# Changing a nanobody's interface with UPF0102 protein HY375_02725

The target was the UPF0102 protein HY375_02725 from a Berkelbacteria bacterium, or possibly one domain of it.

Target sequence: MARHLDLGRSGEDRAAKYLQSIGYRIIERNKRYPLGEIDIVAKDGSSLVLVEVKAGRTGKYGYAFERVGTQKKQKLRNLARRFSQEHPKAVHRIDLINVDSATDEVLHIPNAVQSF

Starting nanobody (VHH) sequence: QVQLQESGGGLVQAGGSLRLSCAASGRTLSNDTVGWFRQAPGKEREFVAAILWNGRFTKYVDSVKGRFTISRDNSKNTVYLEMNSLKPEDTAVYYCGAGRTYVYSTSGGVRAEYWGQGTQVTVSS

Modelled complex:
């Protein structure tokens, strides 16, 4: 009786399908470290990309998603550095994706967090 | 500040071609999704085409597929719309819009943060 988080992660599944549809290749999902979790690791051509996924509310609150706070950005940077230490290639960038819970639209912001 | 400037519009006979340019200043488009939109008199602005930051994925409205081609040249910080086999119904003011957010939906649109002032395209029969 496997009750894998796939059902509770429908937003991540949709984000993964979207990323594949625009030519990304999914490398790994739900990579855990003591300091947090990387939702999706993917490649966009030669670029190694960490993707943060949120399952959001209606479009009004989607704008708040686009303005990620300093603490959240720093957490994502630390995850990128941690991943880069253990893998053959350094992380190239961090992308953000919101899957709108009301419309199922995907909002994608590439290179949303820098300096790592 | 960021400015987008469209150029290349004009009057052309049906069946003709035009190339529109969208040049940016104050911002590098390399991380942006860029789109072309058009607005005919009395109508709402409609999506025409988009190109993502990676230059490999493009999206078109059905009515222009096979006739229009969007492309980007990051070294010139410019996006182009090559319009071939033009029809009178293509007559409109054409706008470029740019932003970092791509909205994946039926329209495949750009959530533009910046807009150009537009360039008129008129296709005579």
């Amino acid at each position: 009786m496997a009750r894998h988080l796939d059902l509770g992660r429908s937003g991540e599944d949709r984000a993964a399908k979207y990323l594949q549809s625009i030519g990304y290749r999914i490398i790994e999902r739900n990579k855990r470290y003591p300091l947090g979790e990387i939702d999706i690791v993917a490649k966009d051509g030669s670029s190694l990309v960490l993707v943060e996924v949120k399952a959001g509310r209606t479009g009004k609150y989607g704008y708040a998603f686009e303005r990620v706070g300093t603490q959240k950005k720093q957490k994502l940077r630390n995850l990128a550095r941690r991943f880069s230490q253990e893998h053959p290639k350094a992380v190239h960038r961090i992308d953000l994706i919101n899957v709108d819970s009301a419309t199922d639209e995907v909002l994608h912001i590439p290179n949303a967090v820098q300096s790592f | 500040q960021v400015q987008l400037q469209e150029s290349g519009g004009g009057l052309v006979q049906a069946g003709g071609s035009l190339r529109l340019s969208c040049a940016a200043s104050g911002r590098t488009l390399s991380n942006d999704t860029v789109g072309w939109f058009r607005q005919a008199p009395g109508k709402e602005r409609e999506f025409v085409a988009a190109i993502l930051w990676n230059g490999r994925f493009t999206k078109y409205v059905d009515s222009v597929k096979g006739r229009f081609t969007i492309s980007r040249d990051n070294s010139k910080n410019t996006v182009y719309l090559e319009m071939n086999s033009l029809k009178p119904e293509d007559t409109a003011v054409y706008y470029c819009g740019a932003g970092r957010t791509y909205v994946y939906s039926t329209s495949g649109g750009v959530r533009a943060e910046y807009w150009g002032q537009g360039t008129q395209v008129t296709v005579s029969s």

The site on the target spanned a strand from E105 to I109, the following loop at P110 and N111, a helix carrying Y18 and I22, and nearby G23, Y24 and D44. Residues are numbered sequentially along each chain, not by an antibody scheme.

All structures and effects on binding were computational predictions, and none was measured. Each design was made from, and compared with, the best one up to that point, called the parent sequence. Changes always refer to the nanobody.

## 1. R56Y/Y104I/S105K/R111S

These four changes gave a large predicted loss in binding. In the parent sequence, R56 in CDR2 formed a salt bridge with target D44. In CDR3, Y104 lay against target Y18 and V106, S105 against target E105, and R111 against target Y63. The new design could not be placed reliably on the target, and no single change could be blamed.

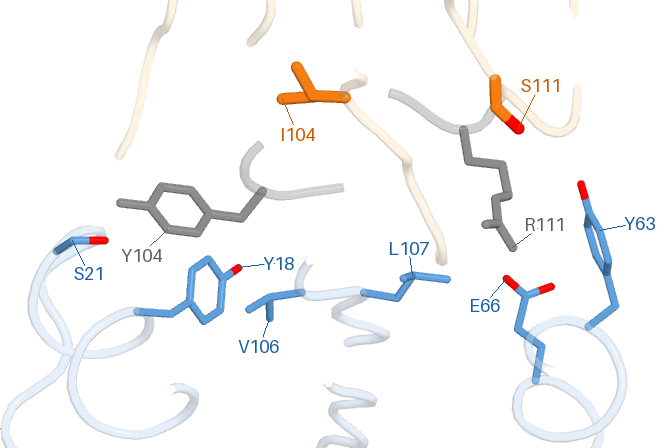
Y104I and R111S, laid onto the parent's pose near target Y18, Y63 and V106, with old side chains in gray, new ones in orange and target residues in blue. The close-ups each come from a single predicted structure, whose polar contacts are dashed; the discussion ignores those that don't recur across predictions.

## 2. W53S/R56K/F57W/Y104I

This combination was predicted to impair binding severely. It removed the W53 ring from target H108 and P110, shortened the side chain paired with target D44, enlarged the ring on target I22 and took the tyrosine away from target Y18. No dependable pose emerged, so the individual effects stayed unresolved.

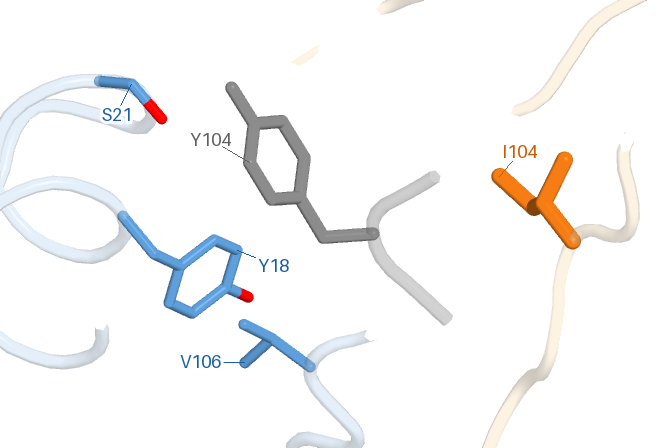
Y104I, laid onto the parent's pose beside target Y18, S21 and V106.

## 3. A112V

A112V left predicted binding essentially unchanged. Neither alanine nor valine at this CDR3 position made a consistent contact with the target. The starting nanobody remained the parent sequence.

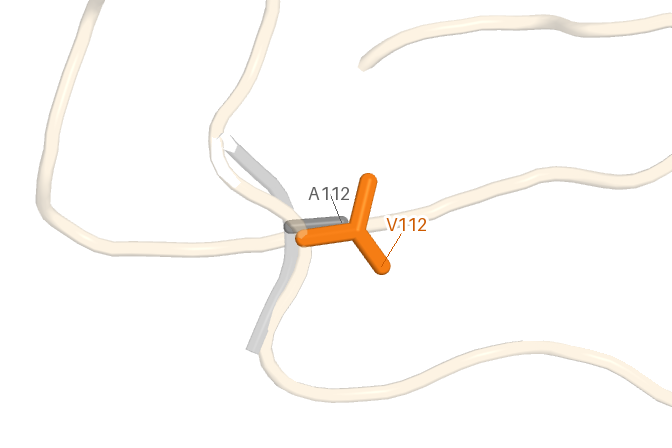
A112V, with no target residue close enough to be drawn.

## 4. R100L

Changing R100 to leucine produced a large predicted loss. This CDR3 arginine had hydrogen-bonded to the backbone of target P110 and N111, and without it the nanobody had no well-defined pose. A leucine side chain cannot donate hydrogen bonds, so the change may have released a polar anchor on that loop.

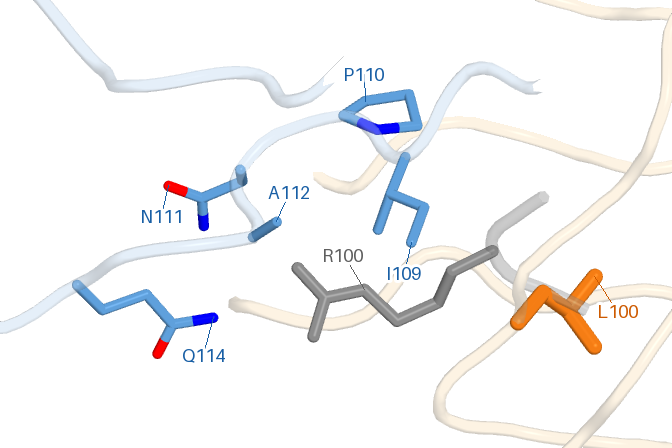
R100L beside target I109, P110 and N111.

## 5. F57L

F57L was predicted to impair binding. The CDR2 phenylalanine had rested on target I22, whereas leucine only grazed it. A broad aromatic face probably covered this hydrophobic helix residue better than the smaller, branched side chain could.

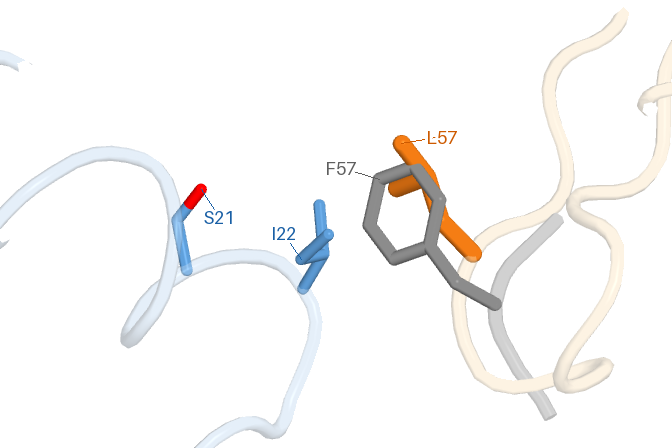
F57L beside target S21 and I22.

## 6. T101A

T101A gave a predicted gain, and this design became the parent sequence. The CDR3 threonine had hydrogen-bonded to target E66 and sat against target L107 and I109. Alanine kept only the L107 contact, and binder Y104 also lost its packing against target V106. These losses did not explain the gain, although a small nonpolar side chain may have been easier to fit against this hydrophobic part of the strand.

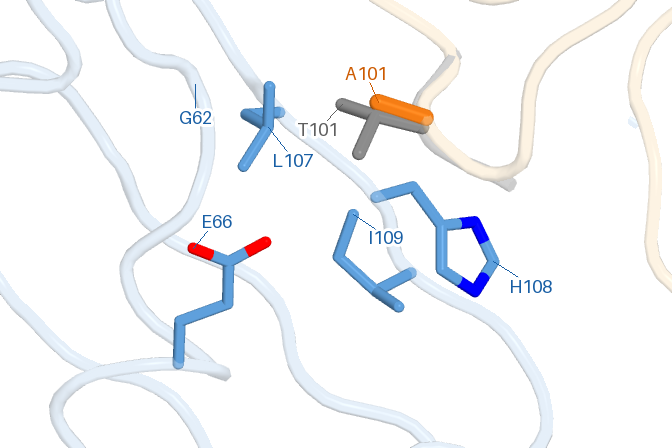
T101A among target E66, L107 and I109.

## 7. Y102A

A large predicted loss followed Y102A in CDR3. The main-chain hydrogen bond to target H108 survived, but the ring's contact with target Y18 disappeared, as did a hydrogen bond from binder W53 to target Y24. Backbone pairing alone was apparently not enough, and the tyrosine's bulk may also have supported neighbouring side chains.

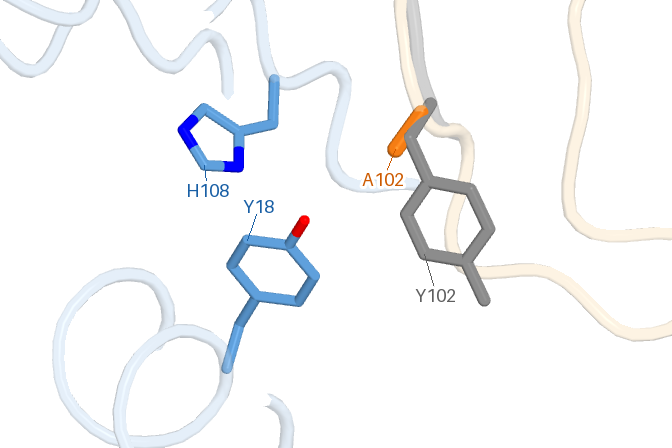
Y102A beside target Y18 and H108.

## 8. R111L

R111L was predicted to be about neutral and was not carried forward. In this parent sequence, the CDR3 arginine formed a salt bridge with target E105, while leucine merely brushed target Y61, G62 and L107. Binder Y104 also lost a contact with target R14. The salt bridge seemed to contribute little, as is common for ion pairs exposed to water.

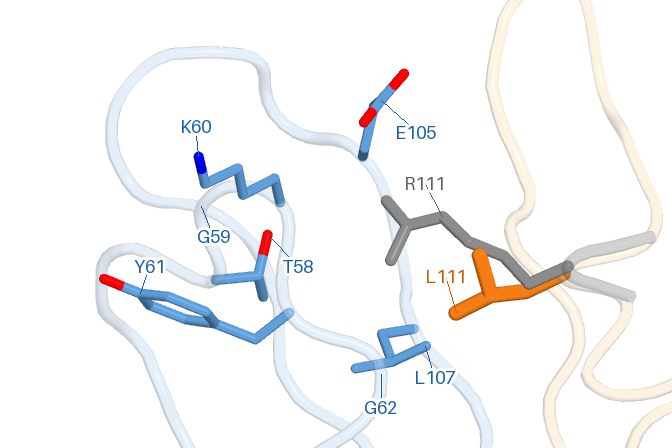
R111L near target Y61, G62, E105 and L107.

## 9. R56Q

On its own, R56Q was predicted to impair binding greatly. The salt bridge to target D44 vanished, and glutamine found no lasting partner. Glutamine is polar but shorter and uncharged, which suggested that this CDR2 position needed arginine's charge, its reach or both.

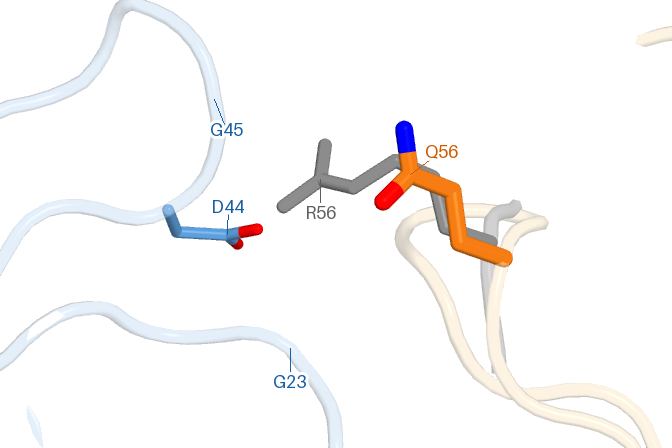
R56Q beside target G23, D44 and G45.

## 10. A112V

Made this time in the presence of T101A, A112V gave a predicted gain and joined the parent sequence. Neither residue touched the target consistently, and binder Y104 lost its contact with target R14, so the contacts offered no explanation. Valine may have influenced the shape of CDR3, but its neutral result in design 3 suggested that any such benefit depended on the surrounding sequence.

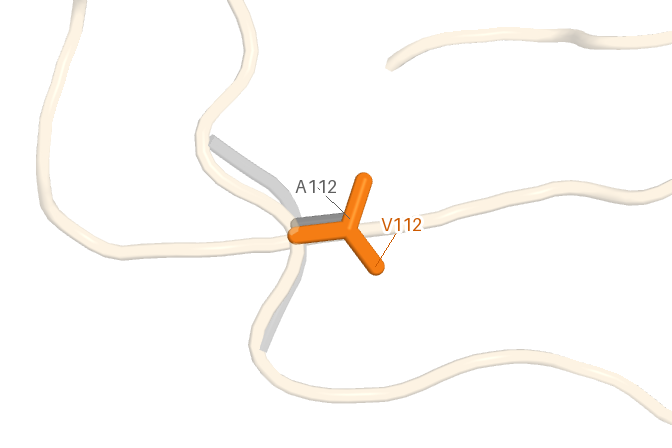
A112V, with no target residue within drawing distance.

## 11. D32Y/T33A/L52I/R111L

Together, these changes were predicted to improve binding, and all four were carried forward. Positions 32 and 33 in CDR1 had no persistent target contact before or after. In CDR2, isoleucine at 52 kept leucine's contact with target I22. R111 had lain against target Y63 and L107 in this parent, whereas L111 only skimmed L107.

Elsewhere, binder N54 and R56 gained hydrogen bonds to the backbone of target I22 and G23, respectively. Binder A101 lost its packing with target L107, and binder Y102 with target Y18. Better seating of CDR2 at the end of the helix may have outweighed those losses, but no one change could be credited.

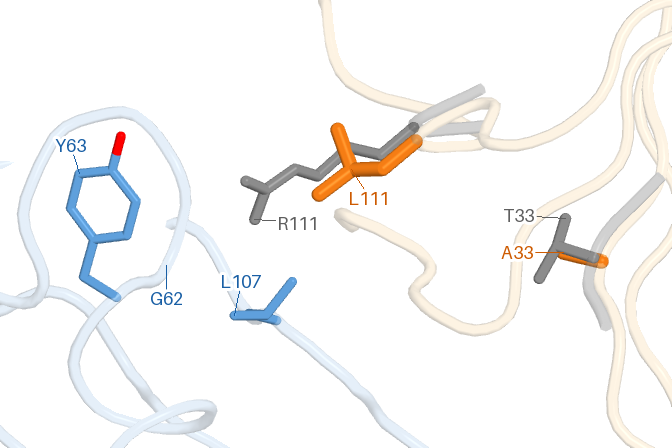
R111L and T33A, with target G62, Y63 and L107.

## 12. I52V/W53M/R100L/S105Y

This set brought a large predicted loss. In the parent sequence, I52 contacted target I22, and W53 hydrogen-bonded to target Y24 while covering target H108 and P110. S105 hydrogen-bonded to target E105, and R100 by now only brushed target H108 to P110. The new design had no trustworthy pose. R100L had been damaging alone in design 4, but its contacts had since faded, so losing the tryptophan ring or crowding target E105 was also a plausible cause.

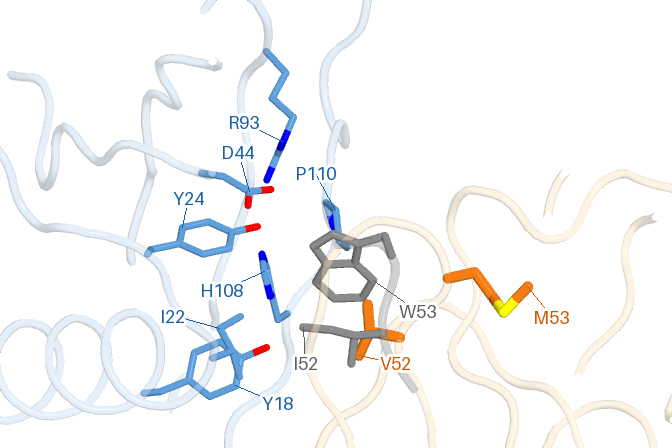
W53M and I52V near target I22, Y24, H108 and P110.

## 13. V103T

For V103T, the prediction was a loss in binding. The CDR3 valine had packed against target E105. Threonine instead hydrogen-bonded to that residue and to the backbone of target V106, and binder Y102 regained contact with target Y18. The two side chains are similar in shape, so the new bonds may have failed to repay the cost of stripping water from the hydroxyl.

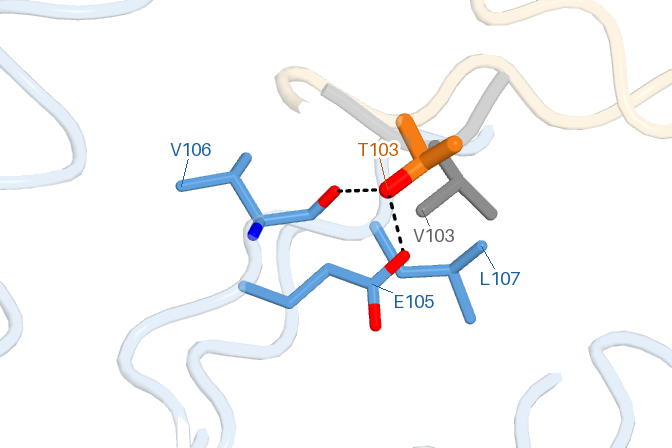
V103T beside target E105, V106 and L107.

## 14. F57Y

F57Y made no appreciable difference to predicted binding, and phenylalanine stayed. Tyrosine preserved the contact with target I22, while binder Y104 picked up one with target R14. Taken with F57L, this suggested that the aromatic ring mattered and that an added hydroxyl was simply tolerated.

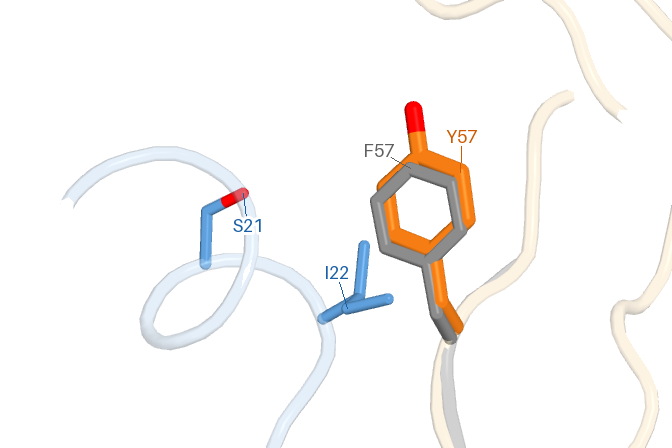
F57Y beside target S21 and I22.

## 15. Y102T

Y102T was predicted to impair binding sharply. Both residues made the main-chain hydrogen bond to target H108, and binder Y104 gained a contact with target R14, so the contacts did not account for the loss. Y102 no longer packed against target Y18 in this parent sequence. The poor showing of both alanine and threonine therefore hinted at a wider role for the ring, perhaps in holding the binding loops in shape.

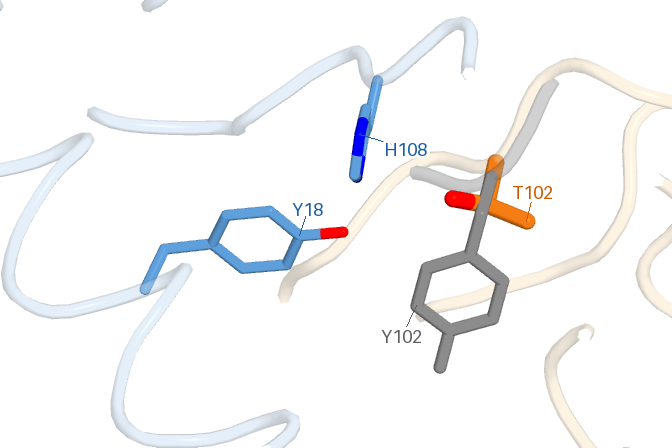
Y102T beside target Y18 and H108.

## 16. Y104R

Replacing Y104 with arginine led to a predicted loss. Arginine kept both the contact with target Y18 and the main-chain hydrogen bond to target V106, and binder V103 gained a contact with target L107. No missing contact explained the result, though a rigid aromatic ring may have suited target Y18 better than a flexible, charged chain.

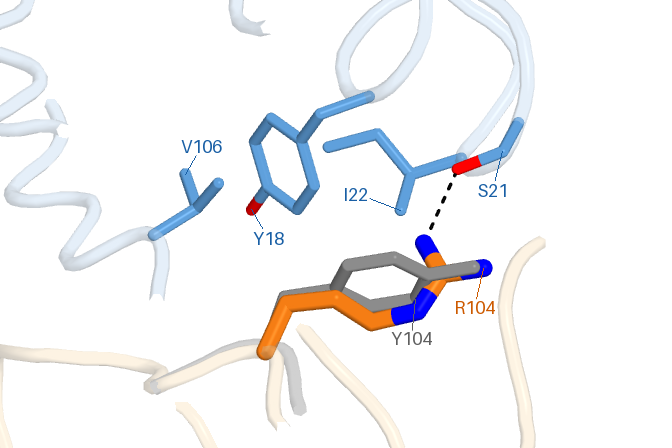
Y104R among target Y18, S21, I22 and V106.

## The final design

The best overall was design 11, which carried D32Y/T33A/L52I/T101A/R111L/A112V. It showed a large predicted gain over the starting nanobody, and its interface was modelled with confidence.

Final sequence: QVQLQESGGGLVQAGGSLRLSCAASGRTLSNYAVGWFRQAPGKEREFVAAIIWNGRFTKYVDSVKGRFTISRDNSKNTVYLEMNSLKPEDTAVYYCGAGRAYVYSTSGGVLVEYWGQGTQVTVSS

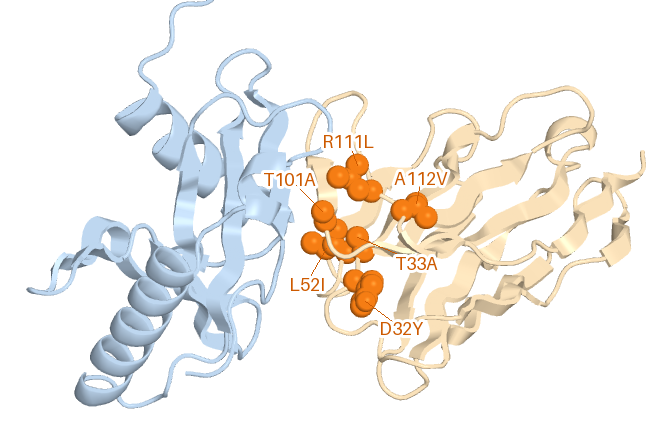
The whole final complex, with the target in pale blue, the nanobody in pale orange and the side chains that differ from the start as orange spheres.

## What this target wants from a binder

The predictions favored a CDR3 paired with the target strand, through main-chain hydrogen bonds from binder Y102 to target H108 and from binder Y104 to target V106. Side chains mattered even where that pairing survived: tyrosine was preferred at both positions, while alanine at 101 and valine at 103 each did better than threonine. Binder S105 hydrogen-bonded to target E105 but was never changed alone.

In CDR2, the predictions favored arginine at 56 facing target D44 and an aromatic ring at 57 over target I22. Binder I52, W53 and N54 completed that patch, and N31 in CDR1 met target N111, though their separate contributions were untested. Binder position 111 tolerated leucine, and valine at 112 helped only once T101A was present.

The changes to avoid, by these predictions, were shrinking binder Y102, neutralizing R56, removing the ring at 57 or 104 and, at least in the starting sequence, replacing R100 with leucine. Extra hydrogen bonds were no guarantee of a predicted gain, since positions 101 and 103 both fared better with a nonpolar side chain.